User: The target is a thioesterase from Gammaproteobacteria: MVVHQGVAHPNMCDIMGHMTTRYYVAMFDDASYHFLFKAFGWAGDHAQTEGVGWADVKHVIDYADEVGAGDLLEISAQLEKIGGKSLTVSYSMFNISRNNLAATLQSTSVYFDLTARKAIPITDAMRDQASTYLAPASP

The starting binder is this nanobody, numbered sequentially along its chain: EVQLVESGGGLVQAGGSLRLSCAASGSSLSIIEMGWYRQAPGKQRVVVASITSGGETTYSNSVKGRFTISRDNAKNTVYLQMNSLKPEDTAVYYCWLIGDGFPLYWGQGTQVTVSS

Predicted complex (target, then binder):
Amino acid sequence: MVVHQGVAHPNMCDIMGHMTTRYYVAMFDDASYHFLFKAFGWAGDHAQTEGVGWADVKHVIDYADEVGAGDLLEISAQLEKIGGKSLTVSYSMFNISRNNLAATLQSTSVYFDLTARKAIPITDAMRDQASTYLAPASP
Amino acid sequence: EVQLVESGGGLVQAGGSLRLSCAASGSSLSIIEMGWYRQAPGKQRVVVASITSGGETTYSNSVKGRFTISRDNAKNTVYLQMNSLKPEDTAVYYCWLIGDGFPLYWGQGTQVTVSS
Repeated sequence: MVVHQGVAHPNMCDIMGHMTTRYYVAMFDDASYHFLFKAFGWAGDHAQTEGVGWADVKHVIDYADEVGAGDLLEISAQLEKIGGKSLTVSYSMFNISRNNLAATLQSTSVYFDLTARKAIPITDAMRDQASTYLAPASP
Repeated sequence: EVQLVESGGGLVQAGGSLRLSCAASGSSLSIIEMGWYRQAPGKQRVVVASITSGGETTYSNSVKGRFTISRDNAKNTVYLQMNSLKPEDTAVYYCWLIGDGFPLYWGQGTQVTVSS
């Protein structure tokens, strides 16, 4: 599922013309918001109206290749696992201009009550809604 | 400024049909994806259908086989054909879009009420 498209603008790059790691992370973060909206209907307004959100607990990023100024990027997401209160999502950043994998993120987050300040269960309705995006089991 | 205008909502008997429309307008609008979400009172927002600029569609399990999303790229308009409507489909239906650079927009919504 495509959740982000972007460009490595020259101002995102160091003097050698390579995109710096903070912009890989920024693009993955943007992608995560689009994933959560498409999978669960959740957006930032829910924090204010419903008092619920998602708290990141772990990110594992693998940098597979450099991204140059002007390169076109696409991030896809797969829902790997829905736990009792947690969610595991894999993101792949593909460099369209170079036809290669630029980076991957495995993200673990928890469903969170912002008022009670604690993790809360992912409901059965939420599981049904997101099941369309669940990746098949892989060896 | 991007604007989304929904139409086609109303009251319908269970088993009936409605067609929702949403027209998008704004300067320099390049649309990657359009779709619909719904929200009933006291319930969470549910993304029910989406369609990419290339015509790829996604449906929630609750509406598969009953709802059909389509788009008219020339008019920047998305449609939701809702067949075999059930009382649980009663909600405010919101059109949304993702533009180039992945900004997310949504409209003011249109009420759909399905009576038994």

All structures and changes in binding here come from computation, not measurement.

What happens with threonine in place of Gly101, tyrosine in place of Phe102 and alanine in place of Leu104, all in the binder's CDR3?

Advisor: The design is predicted to bind worse, so the starting nanobody remains the parent sequence, on which the next design is built. Neither version has a reliable placement on the target, so contacts cannot explain the decline.

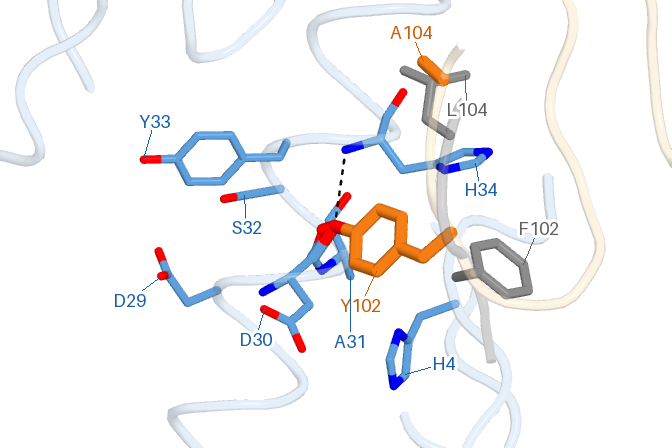
Tyrosine in place of Phe102 and alanine in place of Leu104, with old side chains gray, new ones orange and target residues, including His4, Asp30 and His34, blue. The close-ups each come from a single predicted structure, whose polar contacts are dashed; a bond that most other predictions lack is treated as absent in the text.

User: What about valine in place of Leu104 alone?

Advisor: Predicted affinity falls, and leucine stays. Valine is shorter and branches closer to the backbone, which may suit this CDR3 position less well, but the binding arrangement is still too uncertain to say.

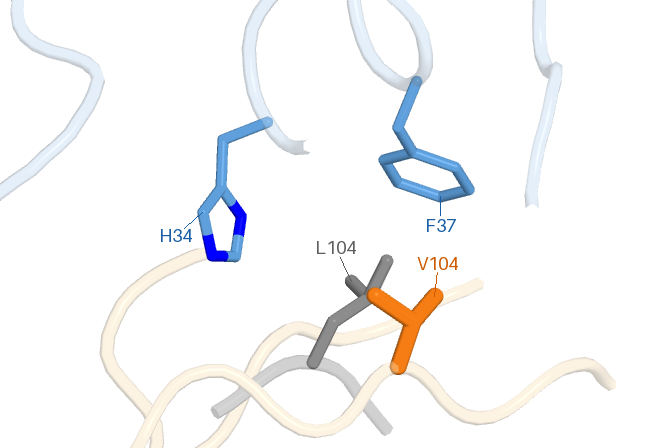
Valine in place of Leu104, shown with target His34 and Phe37.

User: And leucine in place of Ile32, serine in place of Tyr59 and serine in place of Ile98?

Advisor: Together they are predicted to impair binding, and none is kept. They alter CDR1, CDR2 and CDR3 respectively. With no dependable model of the complex before or after, the loss cannot be traced to any one loop.

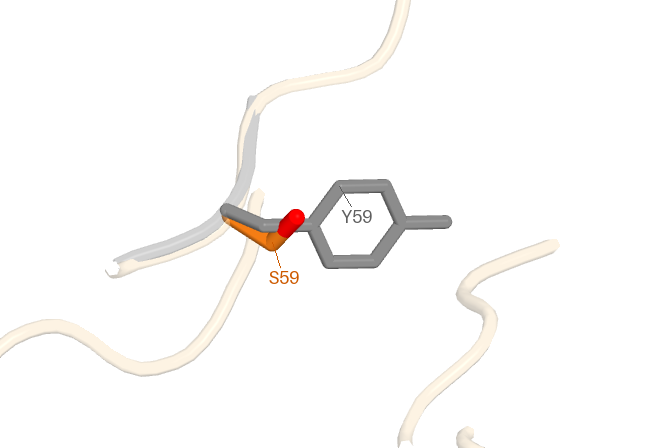
Serine in place of Tyr59, with the old binder overlaid on the new model and no target residue near enough to draw.

User: What does tryptophan in place of Ser50 do?

Advisor: The modelled interaction gets much stronger, and this design becomes the parent sequence. The nanobody now has a well-defined position, with Trp50 in CDR2 resting against target Met1, Lys38 and Tyr133. Those residues offer a thioether, a long hydrocarbon stem and an aromatic ring. A broad indole can plausibly span them, whereas serine has very little nonpolar surface to contribute.

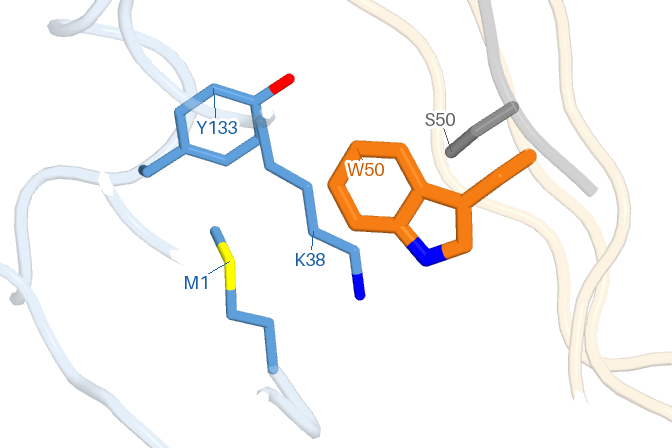
Tryptophan in place of Ser50, beside target Met1, Lys38 and Tyr133.

User: How does serine in place of Gly54 fare?

Advisor: Predicted affinity is essentially unchanged, so the parent sequence keeps glycine. Neither residue makes lasting contact with the target, and this part of CDR2 seems to tolerate a small side chain without gaining from it.

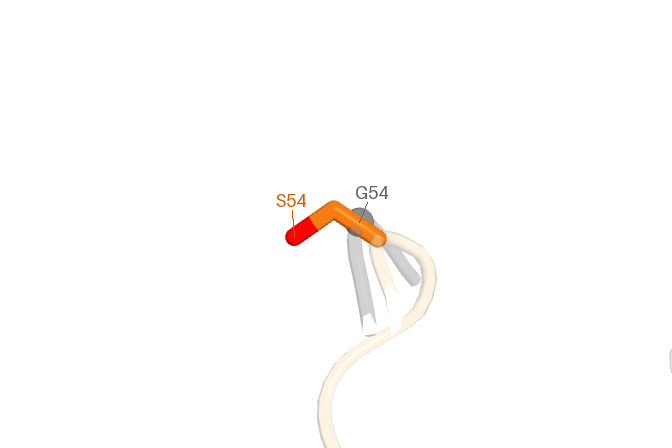
Serine in place of Gly54, with no target residue close enough to show.

User: What about isoleucine in place of Phe102?

Advisor: This substitution is predicted to be harmful and is dropped. Phe102 in CDR3 lies against target Val2, Val3, His4, Gln5 and His34, and its backbone forms a hydrogen bond to that last histidine. Isoleucine holds none of these contacts. New ones appear elsewhere, binder Ile98 with target His34 and binder Trp106 with target Asp45, but they do not compensate. The patch probably favors a flat ring over a branched hydrophobic group.

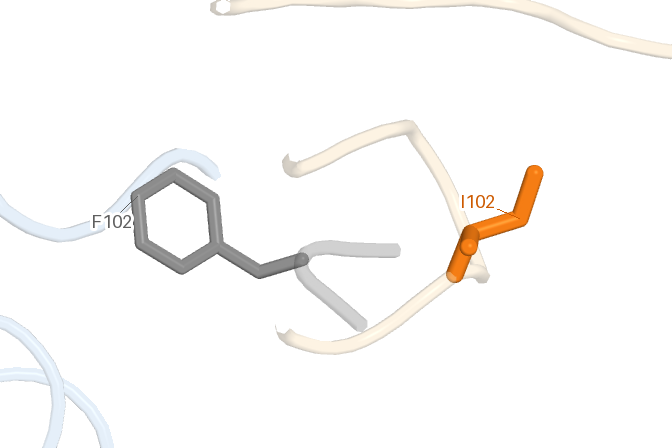
Isoleucine in place of Phe102, with the old binder overlaid on the new model and no target residue within drawing range.

User: And arginine in place of Pro103?

Advisor: Predicted affinity rises, and Arg103 joins Trp50 in the parent sequence. Contacts do not explain the gain, since neither residue consistently touches the target. Removing proline's backbone constraint might help CDR3 settle, or the positive charge might matter, but both ideas are speculative.

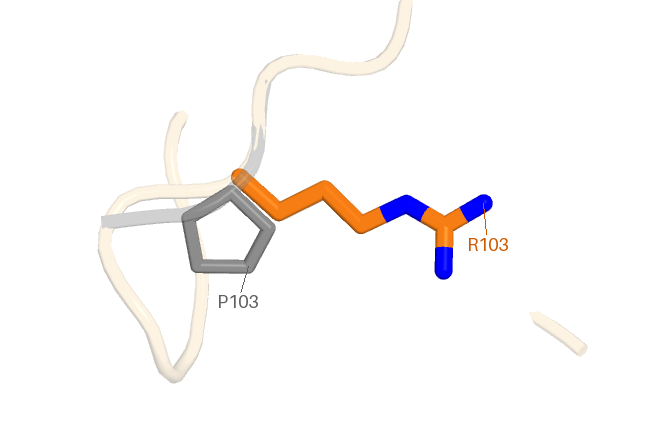
Arginine in place of Pro103, with no target residue near enough to include.

User: What comes of arginine in place of Ser30, lysine in place of Glu56 and tyrosine in place of Phe102?

Advisor: The design is predicted to bind better, and all three substitutions are carried forward. Positions 30 in CDR1 and 56 in CDR2 have no persistent target contact before or after. Tyr102 preserves phenylalanine's contacts with target Val2 through Gln5 and His34, including the backbone hydrogen bond. It also gains hydrogen bonds to target Lys38 and the backbone of target Val2.

Adding a hydroxyl while keeping the ring is an attractive explanation, but the other substitutions make the binder more positive, and their effects are not separated. Tyr102 also appears in the unfavorable first design, with different companions and without Trp50, so context may matter.

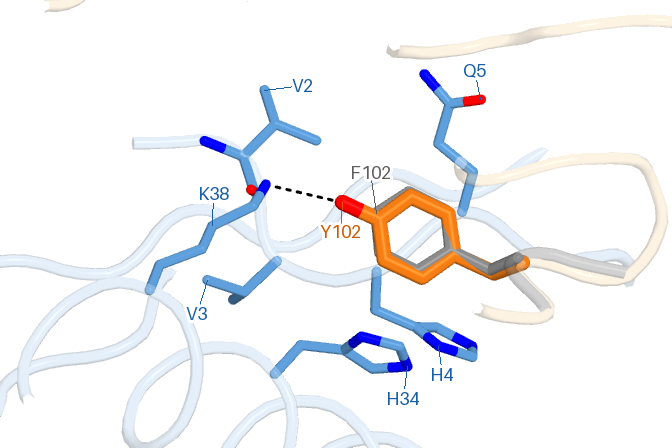
Tyrosine in place of Phe102, among target Val2, Val3, His4, Gln5, His34 and Lys38.

User: What does serine in place of Trp96 do?

Advisor: Predicted affinity falls sharply, so tryptophan stays. Trp96, at the base of CDR3, sits against target Phe37, and with serine the nanobody can no longer be placed reliably. Losing the large ring probably removes aromatic packing and may also leave the loop less supported.

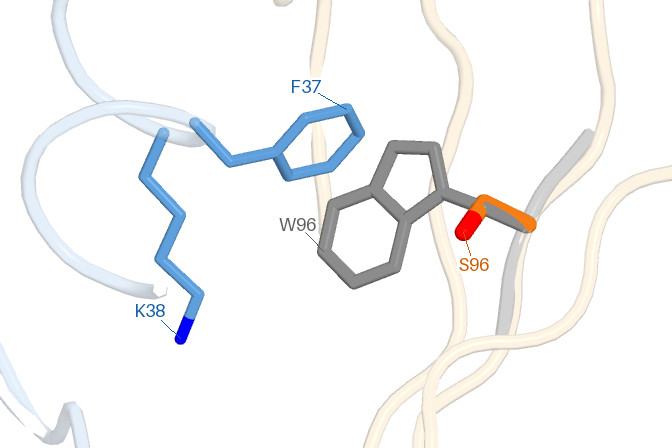
Serine in place of Trp96, overlaid on the parent complex with target Phe37 and Lys38.

User: How about glutamine in place of Trp50?

Advisor: The modelled interaction gets far weaker, and the parent sequence stands. Glutamine only grazes target Met1, Lys38 and Tyr133, which tryptophan covers. The losses also spread: binder Asn61 no longer rests on target Thr132, binder Trp106 leaves target Phe37, and binder Tyr102 loses its hydrogen bond to target Lys38. Together with the original serine, this suggests that a large aromatic at position 50 helps seat the whole interface.

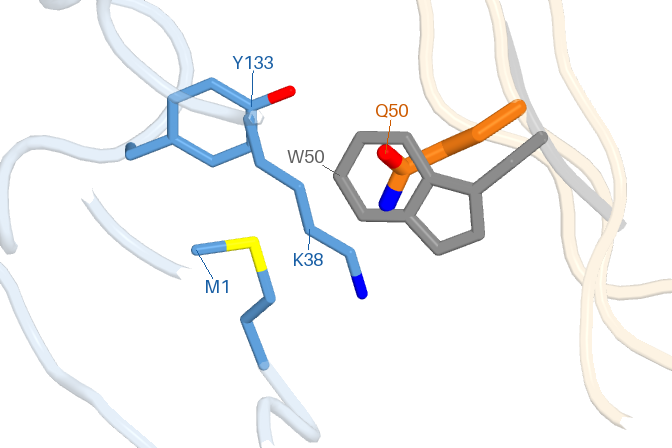
Glutamine in place of Trp50, shown with target Met1, Lys38 and Tyr133.

User: And valine in place of Trp96?

Advisor: It is predicted to impair binding severely and is not kept. Where tryptophan meets target Phe37, valine leaves the whole binding arrangement uncertain. Since polar serine and nonpolar valine both fare badly, the position seems to need size or aromatic character beyond simple hydrophobicity.

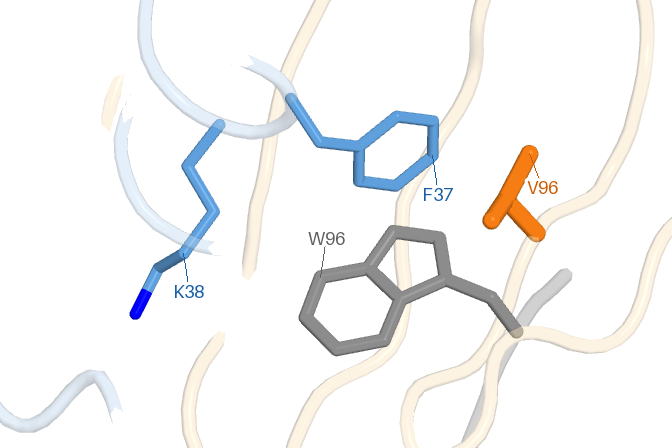
Valine in place of Trp96, shown with target Phe37 and Lys38.

User: What happens with methionine in place of Leu104?

Advisor: The substitution is predicted to be harmless but offers no clear gain, so leucine remains. Methionine contacts target Phe37 as leucine does, although binder Trp106 loses its own contact with that ring. A flexible nonpolar chain of similar volume appears to be an adequate replacement.

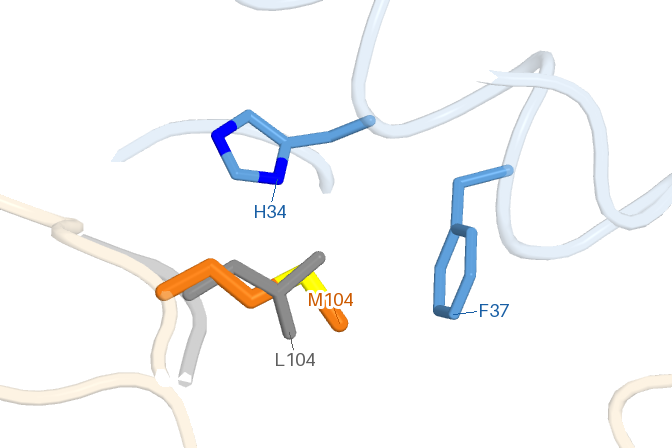
Methionine in place of Leu104, beside target His34 and Phe37.

User: What about asparagine in place of Glu33, proline in place of Ile98 and histidine in place of Tyr102?

Advisor: This design is predicted to bind much worse and is set aside. In the parent sequence, Glu33 in CDR1 forms a salt bridge with target Lys38, Ile98 in CDR3 brushes target His34 and Lys38, and Tyr102 supplies its ring contacts and hydrogen bonds. The new design has no trustworthy placement. Asparagine removes a charge, proline restricts the backbone and histidine lacks tyrosine's reach, so any of them could contribute.

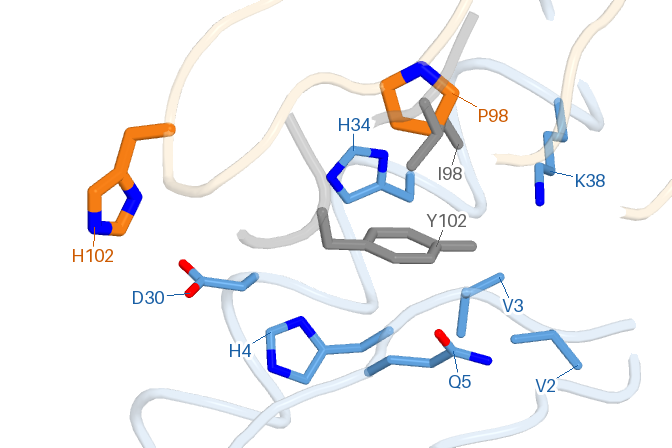
Histidine in place of Tyr102 and proline in place of Ile98, overlaid on the parent complex with target residues including Val2 through Gln5, His34 and Lys38.

User: And leucine in place of Tyr59, glutamate in place of Ile98 and phenylalanine in place of Tyr102?

Advisor: Predicted affinity falls steeply, leaving the parent sequence unchanged. Beforehand, binder Tyr59 only skims target Thr132, and Ile98 lightly meets target His34 and Lys38. Afterward, the complex is too uncertain to assign contacts. Phenylalanine lacks tyrosine's hydroxyl, yet earlier designs dock well with it, so that reversal seems an incomplete explanation. A charge at position 98 or the loss of the ring at 59 may add to the damage.

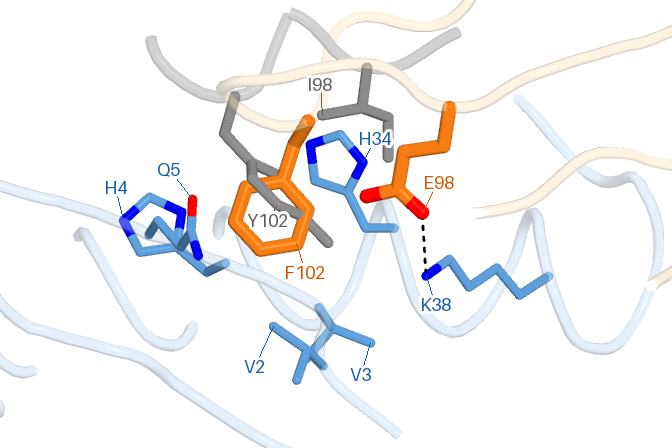
Phenylalanine in place of Tyr102 and glutamate in place of Ile98, with target Val2 through Gln5, His34 and Lys38.

User: How do proline in place of Ile32, serine in place of Thr58 and phenylalanine in place of Leu104 fare?

Advisor: The combination is predicted to be very harmful, and none of it is retained. In CDR1, proline makes only glancing contact with target Gln5, where isoleucine sits closely. In CDR2, serine loses threonine's faint contact with target Tyr133. Phe104 reaches target His34 as well as Phe37, but two hydrogen bonds disappear: from the backbone of binder Asn61 to target Thr132, and from binder Tyr102 to target Lys38. The bulkier ring or the proline may shift the binder, though neither is isolated. Extra contact at one position can accompany a poorer fit overall.

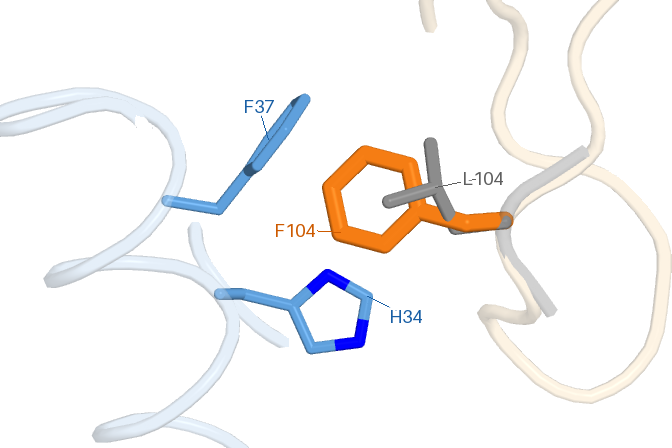
Phenylalanine in place of Leu104, beside target His34 and Phe37.

User: What does valine in place of Ile32 do?

Advisor: The modelled interaction stays about as strong, and the parent sequence keeps isoleucine. Valine, one carbon smaller, only just reaches target Gln5. That this costs so little suggests the contact is a minor one.

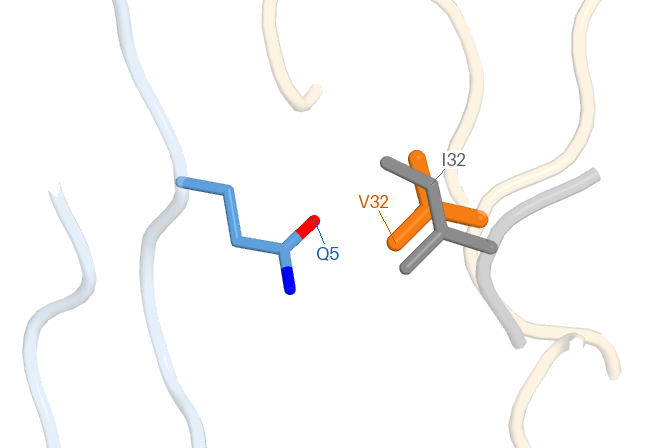
Valine in place of Ile32, shown with target Gln5.

User: And histidine in place of Leu104?

Advisor: The design is predicted to bind far worse, so leucine is kept. Leucine lies against target Phe37, whereas the histidine design has no convincing docked arrangement. A polar ring probably suits this nonpolar contact poorly. With methionine tolerated and valine unfavorable in the starting nanobody, the position appears to prefer a nonpolar chain with enough reach.

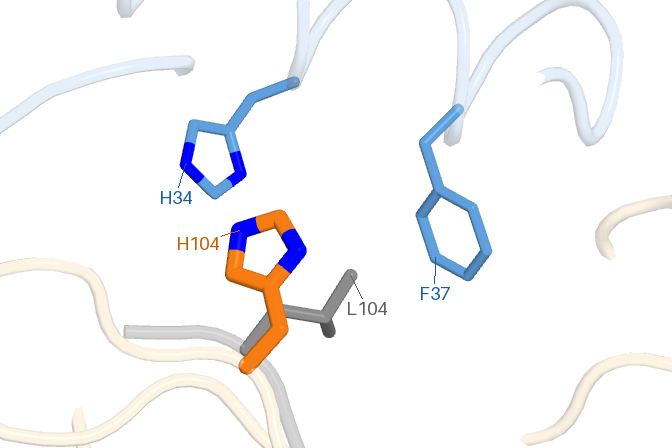
Histidine in place of Leu104, overlaid on the parent complex with target His34 and Phe37.

User: Which design is best overall?

Advisor: It has arginine in place of Ser30, tryptophan in place of Ser50, lysine in place of Glu56, tyrosine in place of Phe102 and arginine in place of Pro103. It is predicted to bind far better than the starting nanobody, with a confidently modelled interface.

Its sequence is: EVQLVESGGGLVQAGGSLRLSCAASGSSLRIIEMGWYRQAPGKQRVVVAWITSGGKTTYSNSVKGRFTISRDNAKNTVYLQMNSLKPEDTAVYYCWLIGDGYRLYWGQGTQVTVSS

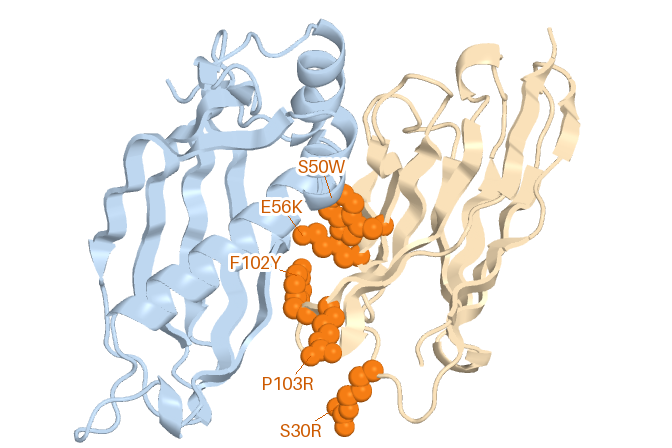
The whole final complex, with the target pale blue, the binder pale orange and side chains that differ from the start as orange spheres.

User: What does this target want from a binder?

Advisor: The predictions favor three aromatic anchors on the binder. Trp50 covers target Met1, Lys38 and Tyr133, and Trp96 meets target Phe37. A ring at position 102 lies along target Val2 through Gln5 and His34, with tyrosine offering extra hydrogen bonds. Leucine or methionine at position 104 adds a nonpolar contact with target Phe37.

In the best model, the binder's framework residues Tyr37, Val47 and Trp106 also surround that ring, while binder Glu33 pairs with target Lys38. Polar framework contacts extend the interface: binder Gln44 bonds to target Tyr111, binder Arg45 to target Asp45, His46 and Gln129, and binder Asn61 to target Thr132. These look worth preserving, although no single substitution tests them. Arginine at binder position 103 is also favored, for unclear reasons, while positions 32 and 54 tolerate valine and serine respectively.

The predictions argue against small or nonaromatic replacements for either anchoring tryptophan, isoleucine at 102, and histidine or valine at 104. They also suggest caution at binder Ile98, since every design that changes it is predicted to bind worse, though always alongside other substitutions.